A tryptophan on a surface helix marked the binding site of the target, a response regulator transcription factor from Enterococcus. Arginine, lysine and glutamine side chains shared its helix, and a strand ran alongside.

The target sequence, possibly a single domain of the protein: MRTEKILVVDDDAAVRRLIWKALQSTGILIYQSESIEKTKDIVSRVTFDLFILDDNLERDSDGYYLVQMIREKYPLVPIIFFSSKKEEEDIIAALEMGVDSYITKPFSLNVFKAQVIASLNRARMIRKQLNV

The starting design, a 66-residue minibinder: MKEKAKEYLSEAARKYLEENGYDPDDIDNYSFDQLQDAITYLATKGDVGEKVHESLHKIQTEQFLN

Modelled complex:
Amino acid sequence: MRTEKILVVDDDAAVRRLIWKALQSTGILIYQSESIEKTKDIVSRVTFDLFILDDNLERDSDGYYLVQMIREKYPLVPIIFFSSKKEEEDIIAALEMGVDSYITKPFSLNVFKAQVIASLNRARMIRKQLNV
Amino acid sequence: MKEKAKEYLSEAARKYLEENGYDPDDIDNYSFDQLQDAITYLATKGDVGEKVHESLHKIQTEQFLN
Repeated sequence: MRTEKILVVDDDAAVRRLIWKALQSTGILIYQSESIEKTKDIVSRVTFDLFILDDNLERDSDGYYLVQMIREKYPLVPIIFFSSKKEEEDIIAALEMGVDSYITKPFSLNVFKAQVIASLNRARMIRKQLNV
Repeated sequence: MKEKAKEYLSEAARKYLEENGYDPDDIDNYSFDQLQDAITYLATKGDVGEKVHESLHKIQTEQFLN
């Protein structure tokens, strides 16, 4: 009944627009942020159902900081990393930090959309089981 | 194409935009990034904002998809 919200965090406006466009047929409200500071502000005030984060924003560690900050408030909400890094070490580190999926650039828009929808469906099922 | 604000903004939404420093008659002239910035800013402003956000998202979709 309530319209779901996704936050996309990436300092590259072109990537944010591609993600926005890919998700338009979902009916989900897409919010965007280009920085840690803006992300902290909007997360403090708006409830999100899924996060799409670039693992590199202003600095290499910024993605990990955001995961930690989000997990303090949202232990079960899906977090998808969206990155040009393809090294096994980078992927393992993100998964160990608690991201739910790691998507590498460049990406298929259709595969990306399917992955986002699958993550949301799993989160919906968990909420239903927990009566929340 | 440029008249989507009239189609999607109720009187209450227009008043809410004006109270927050936006001209509801100028929204149709916003770039994608300007509209996104407004959506993000207004997201932090209160309970009434959710209906306004849905309207702004629809305007964004109608103006910038494809």

That tryptophan was target W20, and the strand included target L29 through Q32. The binder faced them with its fourth and fifth helices. Each trial made substitutions in the best design so far, called the current lead. All structures and effects on binding were computed, and none was measured.

Trial 1 made D33->S + F64->M. Binder D33, in helix 4, had no consistent partner, while F64, in helix 5, rested on target W20. Judged against the starting design, the pair was predicted to confer greatly diminished binding and was dropped. The variant could not be placed reliably on the target, and the effects of the two substitutions could not be separated.

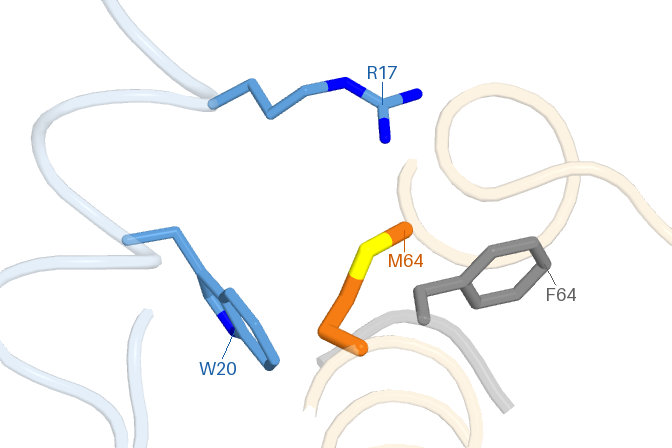
Binder F64->M beside target R17 and W20, with the old side chain gray, the new one orange and target residues blue. Dashes in these pictures mark polar contacts in a single prediction; only those that persist from model to model count as bonds in the text.

Trial 2 made Q36->G + T61->Y + L65->F. In helix 4, binder Q36 hydrogen-bonded to target Q32; in helix 5, T61 hydrogen-bonded to target Q24 and L65 lay against it. The computed outcome versus the starting design was positive for binding, and this variant became the current lead.

Binder G36 only grazed target Q32, Y61 leaned on target Q24, and F65 spanned target W20, K21 and Q24. Binder D33 gained a salt bridge to target R16, although links to target T3 and K5 were lost. The aromatic rings may have covered the target helix more fully, but this trial alone credited no single substitution.

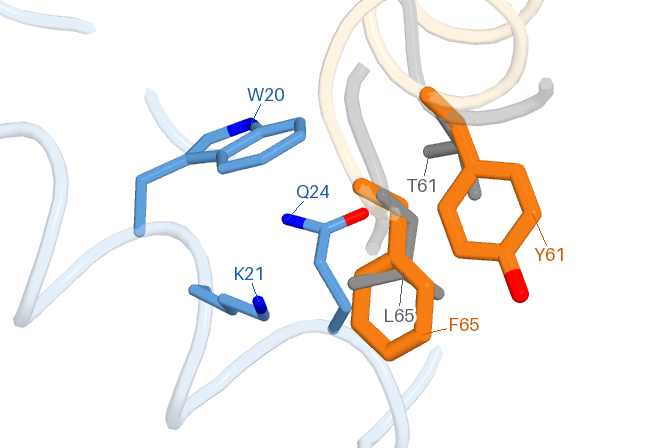
Binder T61->Y + L65->F beside target W20, K21 and Q24.

Trial 3 made H53->A + Q60->L in helix 5. Binder H53 skimmed target Y31, and Q60 both touched and hydrogen-bonded to target W20. Following these substitutions, the complex was predicted to be more stable, and both were carried forward.

Binder A53 still skimmed target Y31, while L60 met target W20 without the hydrogen bond. In helix 4, F32 reached target R16, D37 bonded to target Q32 and T40 met target Y31, though T44 lost contacts. Leucine plausibly suited the nonpolar indole face, but its share of the gain was not isolated.

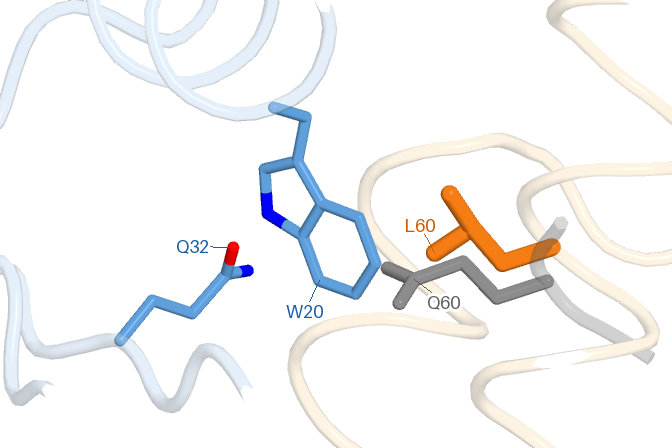
Binder Q60->L with target W20 and Q32.

Trial 4 made F64->M + F65->L. In the current lead, binder F64 now lay against target R17, and F65 covered target R17, W20 and K21, with a backbone hydrogen bond to target Q24. Against that lead, the pair conferred much weaker predicted binding and was discarded. Binder M64 settled on target W20, L65 had no lasting contact, and H57 lost its bond to the target strand, suggesting that helix 5 had shifted.

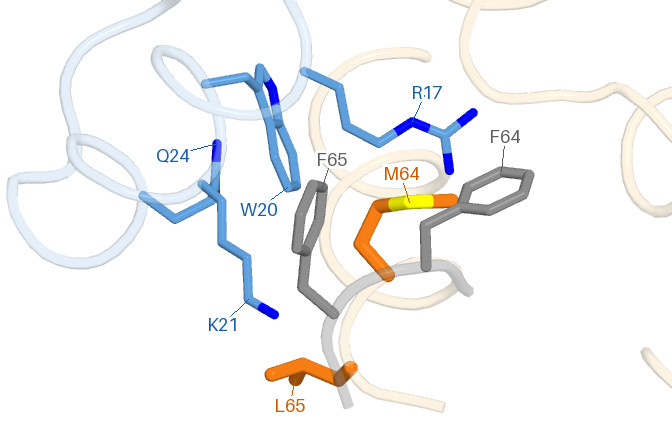
Binder F64->M + F65->L with target R17, W20, K21 and Q24.

Trial 5 made F65->L alone, replacing the ring that lay across target R17, W20 and K21. Computed against the current lead, the outcome was strongly negative for binding, so F65 stayed. Leucine still touched target W20 and K21 and kept the backbone bond to target Q24, but no longer reached target R17. Binder Y61 also lost a hydrogen bond to the backbone of target W20. These modest changes did not readily explain so large a penalty.

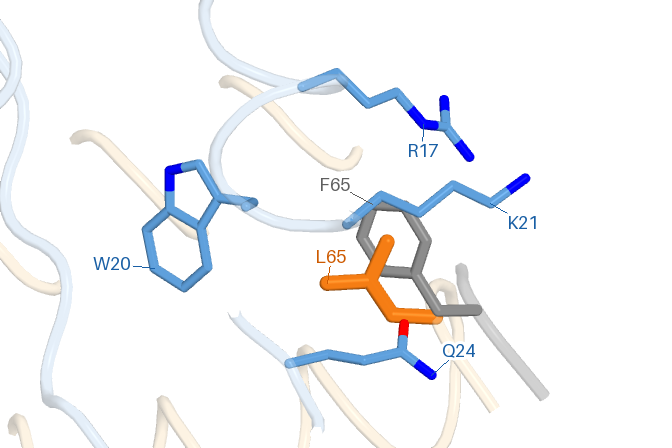
Binder F65->L among target R17, W20, K21 and Q24.

Trial 6 made F65->N, exchanging the same ring on the target helix for a small amide. Following this substitution, the modelled complex was about as stable as that of the current lead, which was retained. Binder N65 touched target W20 and Q24, and binder F64 gained contact with target W20. The neighbouring ring may have compensated, a reminder that side-chain size and hydrophobicity alone could not account for the results at position 65.

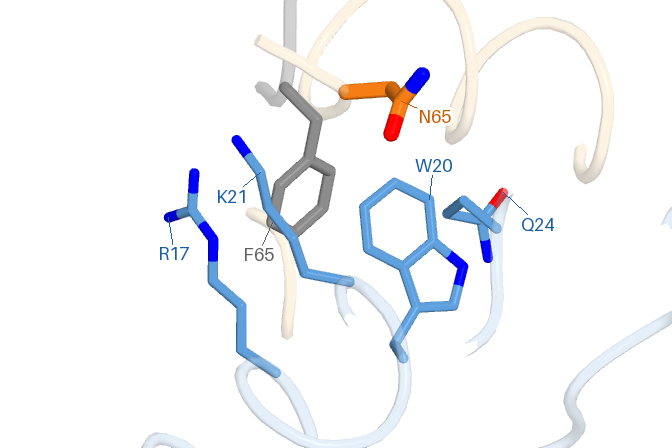
Binder F65->N among target R17, W20, K21 and Q24.

Trial 7 made H57->Y + F65->D. Binder H57, in helix 5, touched target W20 and L29 and hydrogen-bonded to the backbone of target I30; F65 lay on the target helix. Judged against the current lead, the pair was predicted to weaken binding severely and was rejected. No dependable bound arrangement emerged. Either added bulk at position 57 or a charge at position 65 could have been responsible.

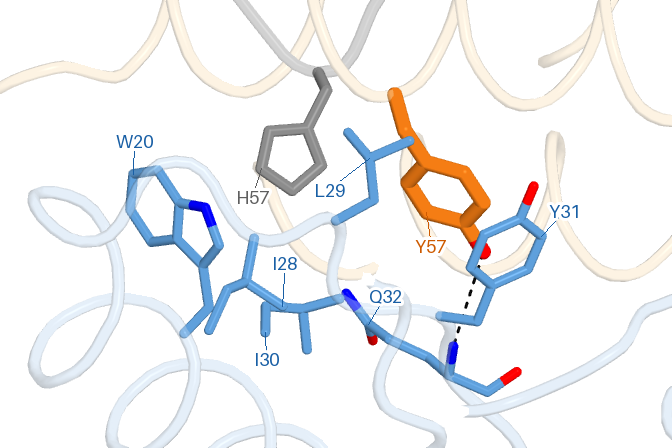
Binder H57->Y with target W20 and I28 through Q32.

Trial 8 made L60->Y, changing the leucine that rested on target W20. The computed outcome was strongly negative for binding, and the current lead stood. Tyrosine also rested on target W20, but binder F64 lost contact with target R17. Since the lead had earlier traded glutamine for leucine here, a compact nonpolar side chain may have fitted best, though the contacts left the size of the drop unexplained.

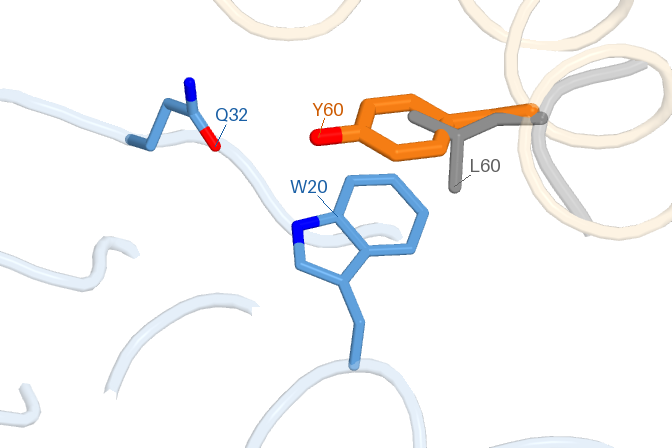
Binder L60->Y with target W20 and Q32.

Trial 9 made I39->V + T40->M in helix 4. Binder I39 touched target W20 and Y31, while T40 touched target Y31 and I42 and hydrogen-bonded to the backbone of target Q32. Afterwards, the complex was predicted to be far less stable than with the current lead, and neither substitution was kept. The binder's placement was uncertain. Valine shortened one side chain and methionine removed a hydroxyl while lengthening the other, so either might have spoiled the fit.

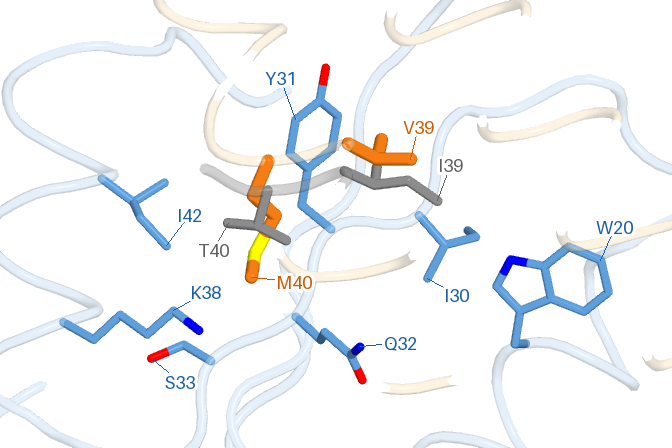
Binder I39->V + T40->M near target W20, Y31, Q32, K38 and I42.

Trial 10 made G36->H, where glycine had only brushed target Q32. Relative to the current lead, histidine conferred far poorer predicted binding and was set aside. There was no trustworthy complex to inspect. Helix 4 may have approached the target strand too closely to admit a rigid ring, although the starting design had accommodated a flexible glutamine.

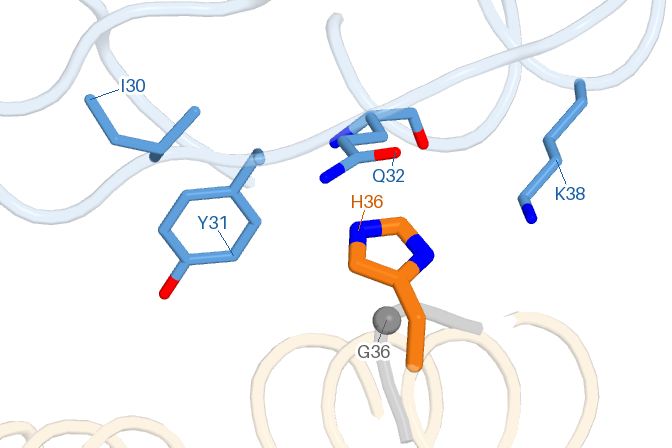
Binder G36->H near target I30, Y31, Q32 and K38.

Trial 11 made Y61->T, restoring the starting residue. The tyrosine had lain against target W20 and Q24 and hydrogen-bonded to the backbone of that tryptophan. Computed against the current lead, the reversion was strongly negative for binding, so Y61 remained.

Threonine reached only target Q24, and binder F65 lost its backbone bond to the same residue. Tyrosine probably helped through its reach, offering a broad ring and a distant hydroxyl that threonine could not match.

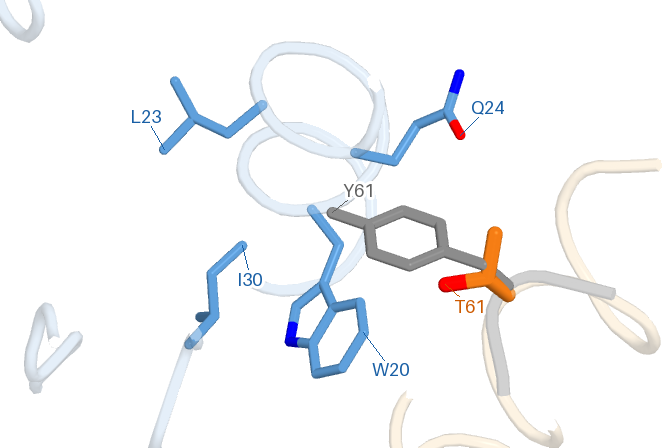
Binder Y61->T with target W20, L23, Q24 and I30.

Trial 12 made A43->F, at a helix 4 alanine that sat against target Y31. Following the substitution, the complex was expected to be much less stable, and the current lead was unchanged. No clear binding geometry was found. A space suited to a methyl group was probably too tight for a phenyl ring.

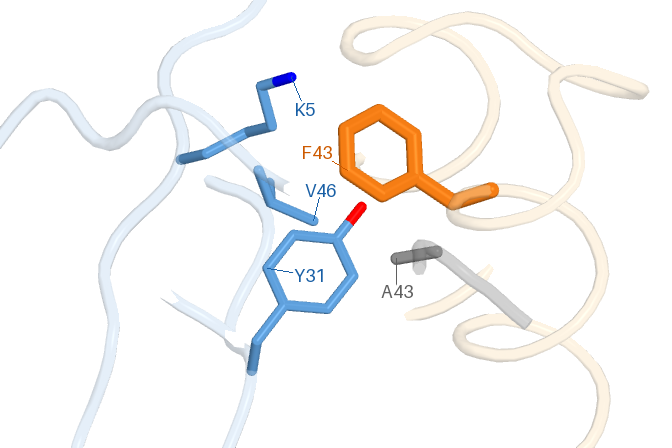
Binder A43->F, laid onto the earlier design's pose, with target K5, Y31 and V46.

Trial 13 made A53->S + E54->K. Binder A53 made glancing contact with target Y31, and E54 leaned on target L29. Judged against the current lead, the pair conferred essentially no change in predicted binding and was not adopted. Both new residues kept those contacts. The charge reversal may have been tolerated because glutamate and lysine can each lay methylene groups against a leucine.

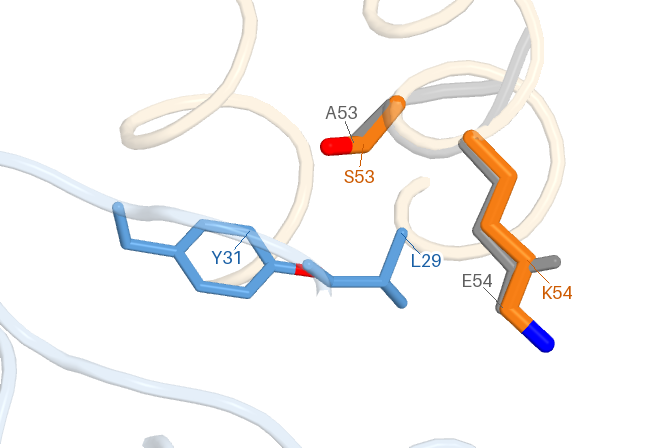
Binder A53->S + E54->K beside target L29 and Y31.

Trial 14 made E50->Q + F64->D + F65->D. In the current lead, binder E50 again formed a salt bridge with target K5, while the two phenylalanines together covered target R17, W20 and K21. The computed outcome was strongly negative for binding, and the lead held.

Binder Q50 bonded to the backbone of target R45, D64 touched target W20 and formed salt bridges with target R17 and K21, and D65 found no regular partner. Exposed ion pairs compete with water, so they may have repaid little of the lost packing, though the three substitutions were not separated.

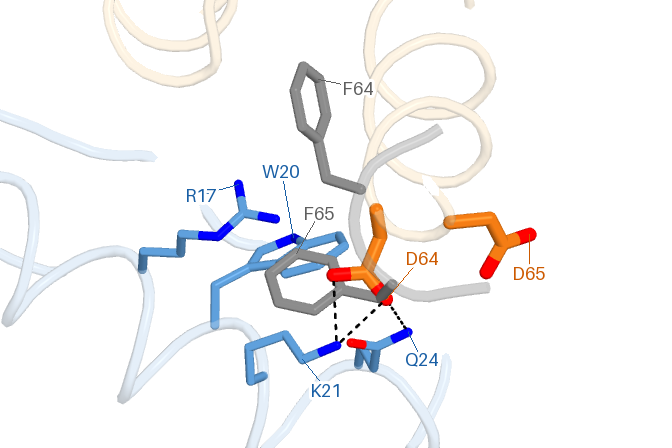
Binder F64->D + F65->D with target R17, W20, K21 and Q24.

Trial 15 made E50->D + Y61->T + E62->K. Binder E50 paired with target K5, Y61 engaged target W20 and Q24, and E62 had no persistent contact. With these substitutions, the modelled complex was less stable, so the current lead was kept.

Binder D50 preserved the salt bridge, T61 scarcely reached target Q24, and K62 stayed off the interface. Given trial 11, losing the tyrosine was the likely cause; the contacts did not show clearly why the penalty was milder here.

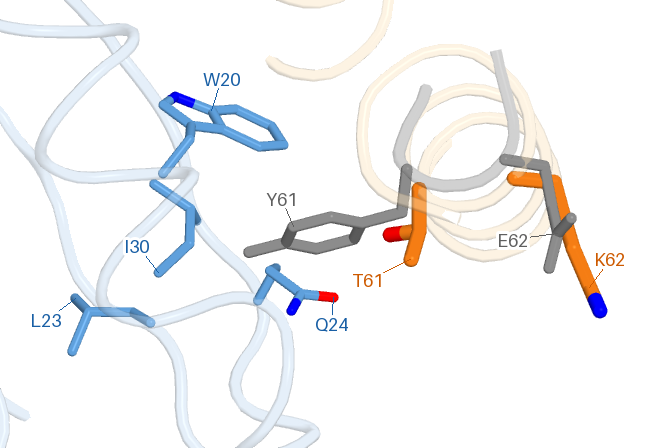
Binder Y61->T + E62->K with target W20, L23, Q24 and I30.

Trial 16 made H57->Y alone, at the histidine that touched target W20 and L29 and bonded to the backbone of target I30. Against the current lead, it was predicted to confer sharply diminished binding and was dropped. The binder had no well-defined placement. The longer ring probably could not fit while preserving the hydrogen bond, and this substitution would have sufficed to explain trial 7.

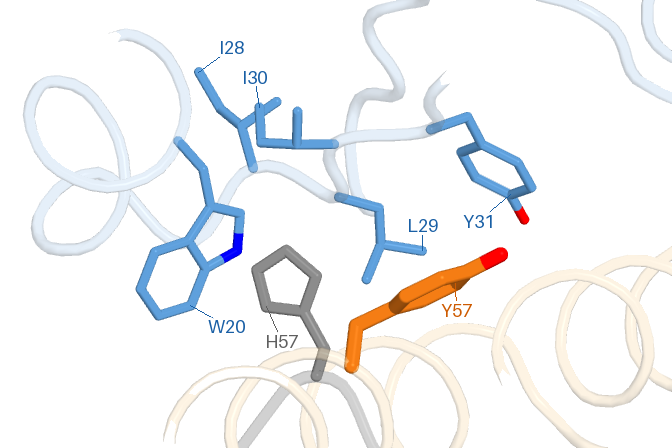
Binder H57->Y with target W20 and I28 through Y31.

Trial 17 made F32->V + T40->V + A53->I. Binder F32, in helix 4, lay against target R16, R17 and W20; T40 touched target Y31 and I42 and bonded to the strand backbone; A53 grazed target Y31. Computed versus the current lead, the outcome was heavily negative for binding, and none was retained. No reliable complex was obtained. Loss of the ring, loss of the hydroxyl and crowding at position 53 were all possible causes.

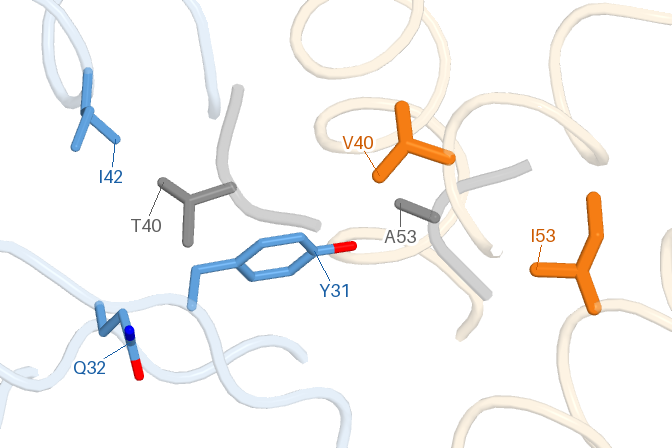
Binder T40->V + A53->I, laid onto the earlier design's pose, with target Y31, Q32 and I42.

Trial 18 made F32->I + H57->Y. Both old residues touched target W20, with binder F32 also meeting target R16 and R17, and H57 the target strand. Following the pair, the complex was predicted to be far less stable, and the current lead remained. The binding mode was unresolved. Because H57->Y was already so costly alone, the trial said little about isoleucine at position 32.

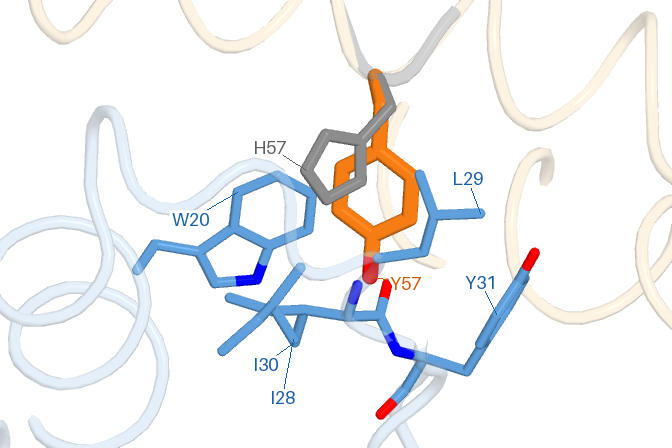
Binder H57->Y, laid onto the earlier design's pose, with target W20 and I28 through Y31.

Trial 19 made H57->Q, again replacing the histidine that touched target W20 and L29 and bonded to target I30. Judged against the current lead, it conferred improved predicted binding and was carried forward.

Glutamine kept those contacts and added a hydrogen bond to the backbone of target I28. Its flexible amide, both donor and acceptor, probably matched the strand edge better than a histidine or tyrosine ring. Elsewhere, binder A43 and E54 gained hydrogen bonds to target Y31 and T3, respectively, while Y61 lost its bond to target W20.

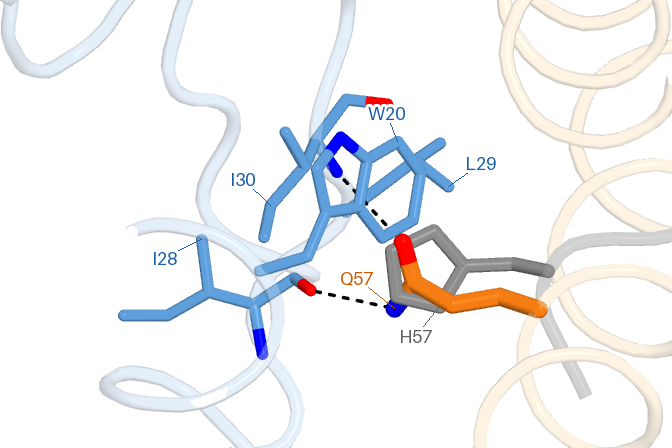
Binder H57->Q with target W20, I28, L29 and I30.

That variant was the best overall, carrying Q36->G + H53->A + H57->Q + Q60->L + T61->Y + L65->F. Its interface was modelled with confidence, and its predicted binding was far better than that of the starting design.

The final sequence: MKEKAKEYLSEAARKYLEENGYDPDDIDNYSFDQLGDAITYLATKGDVGEKVAESLQKILYEQFFN

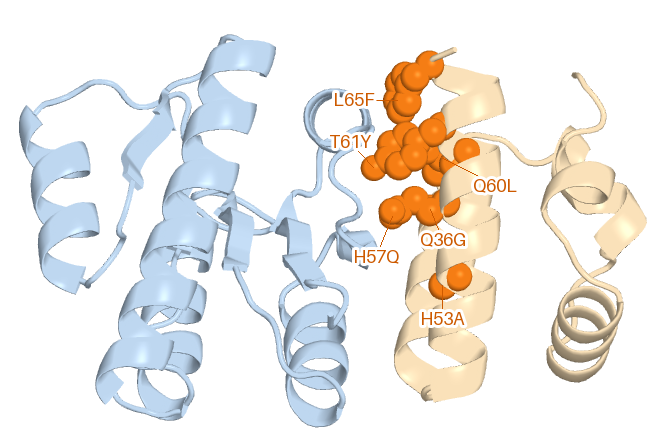
The whole final complex, with the target pale blue, the binder pale orange and side chains that differ from the start as orange spheres.

Taken together, the predictions favored a binder that surrounded target W20, using F32, I39, Q57, L60, Y61 and F65. They preferred leucine to tyrosine at position 60 and tyrosine to threonine at 61. At 65 they favored phenylalanine over leucine, although asparagine did about as well as phenylalanine. Binder F32, I39, T40 and F64 were changed only in combinations, all unfavorable, so their individual requirements remained less certain.

Along the target strand, the favored designs hydrogen-bonded to the backbone through binder Q57 and T40 and kept small residues at 36 and 43. Binder D33, D37 and E50 supplied acidic partners for target R16, K38 and K5, while binder positions 53 and 54 tolerated some change. The predictions argued against histidine at 36, phenylalanine at 43 and tyrosine at 57, and against designs that gave up both rings at 64 and 65, even when new salt bridges formed in their place.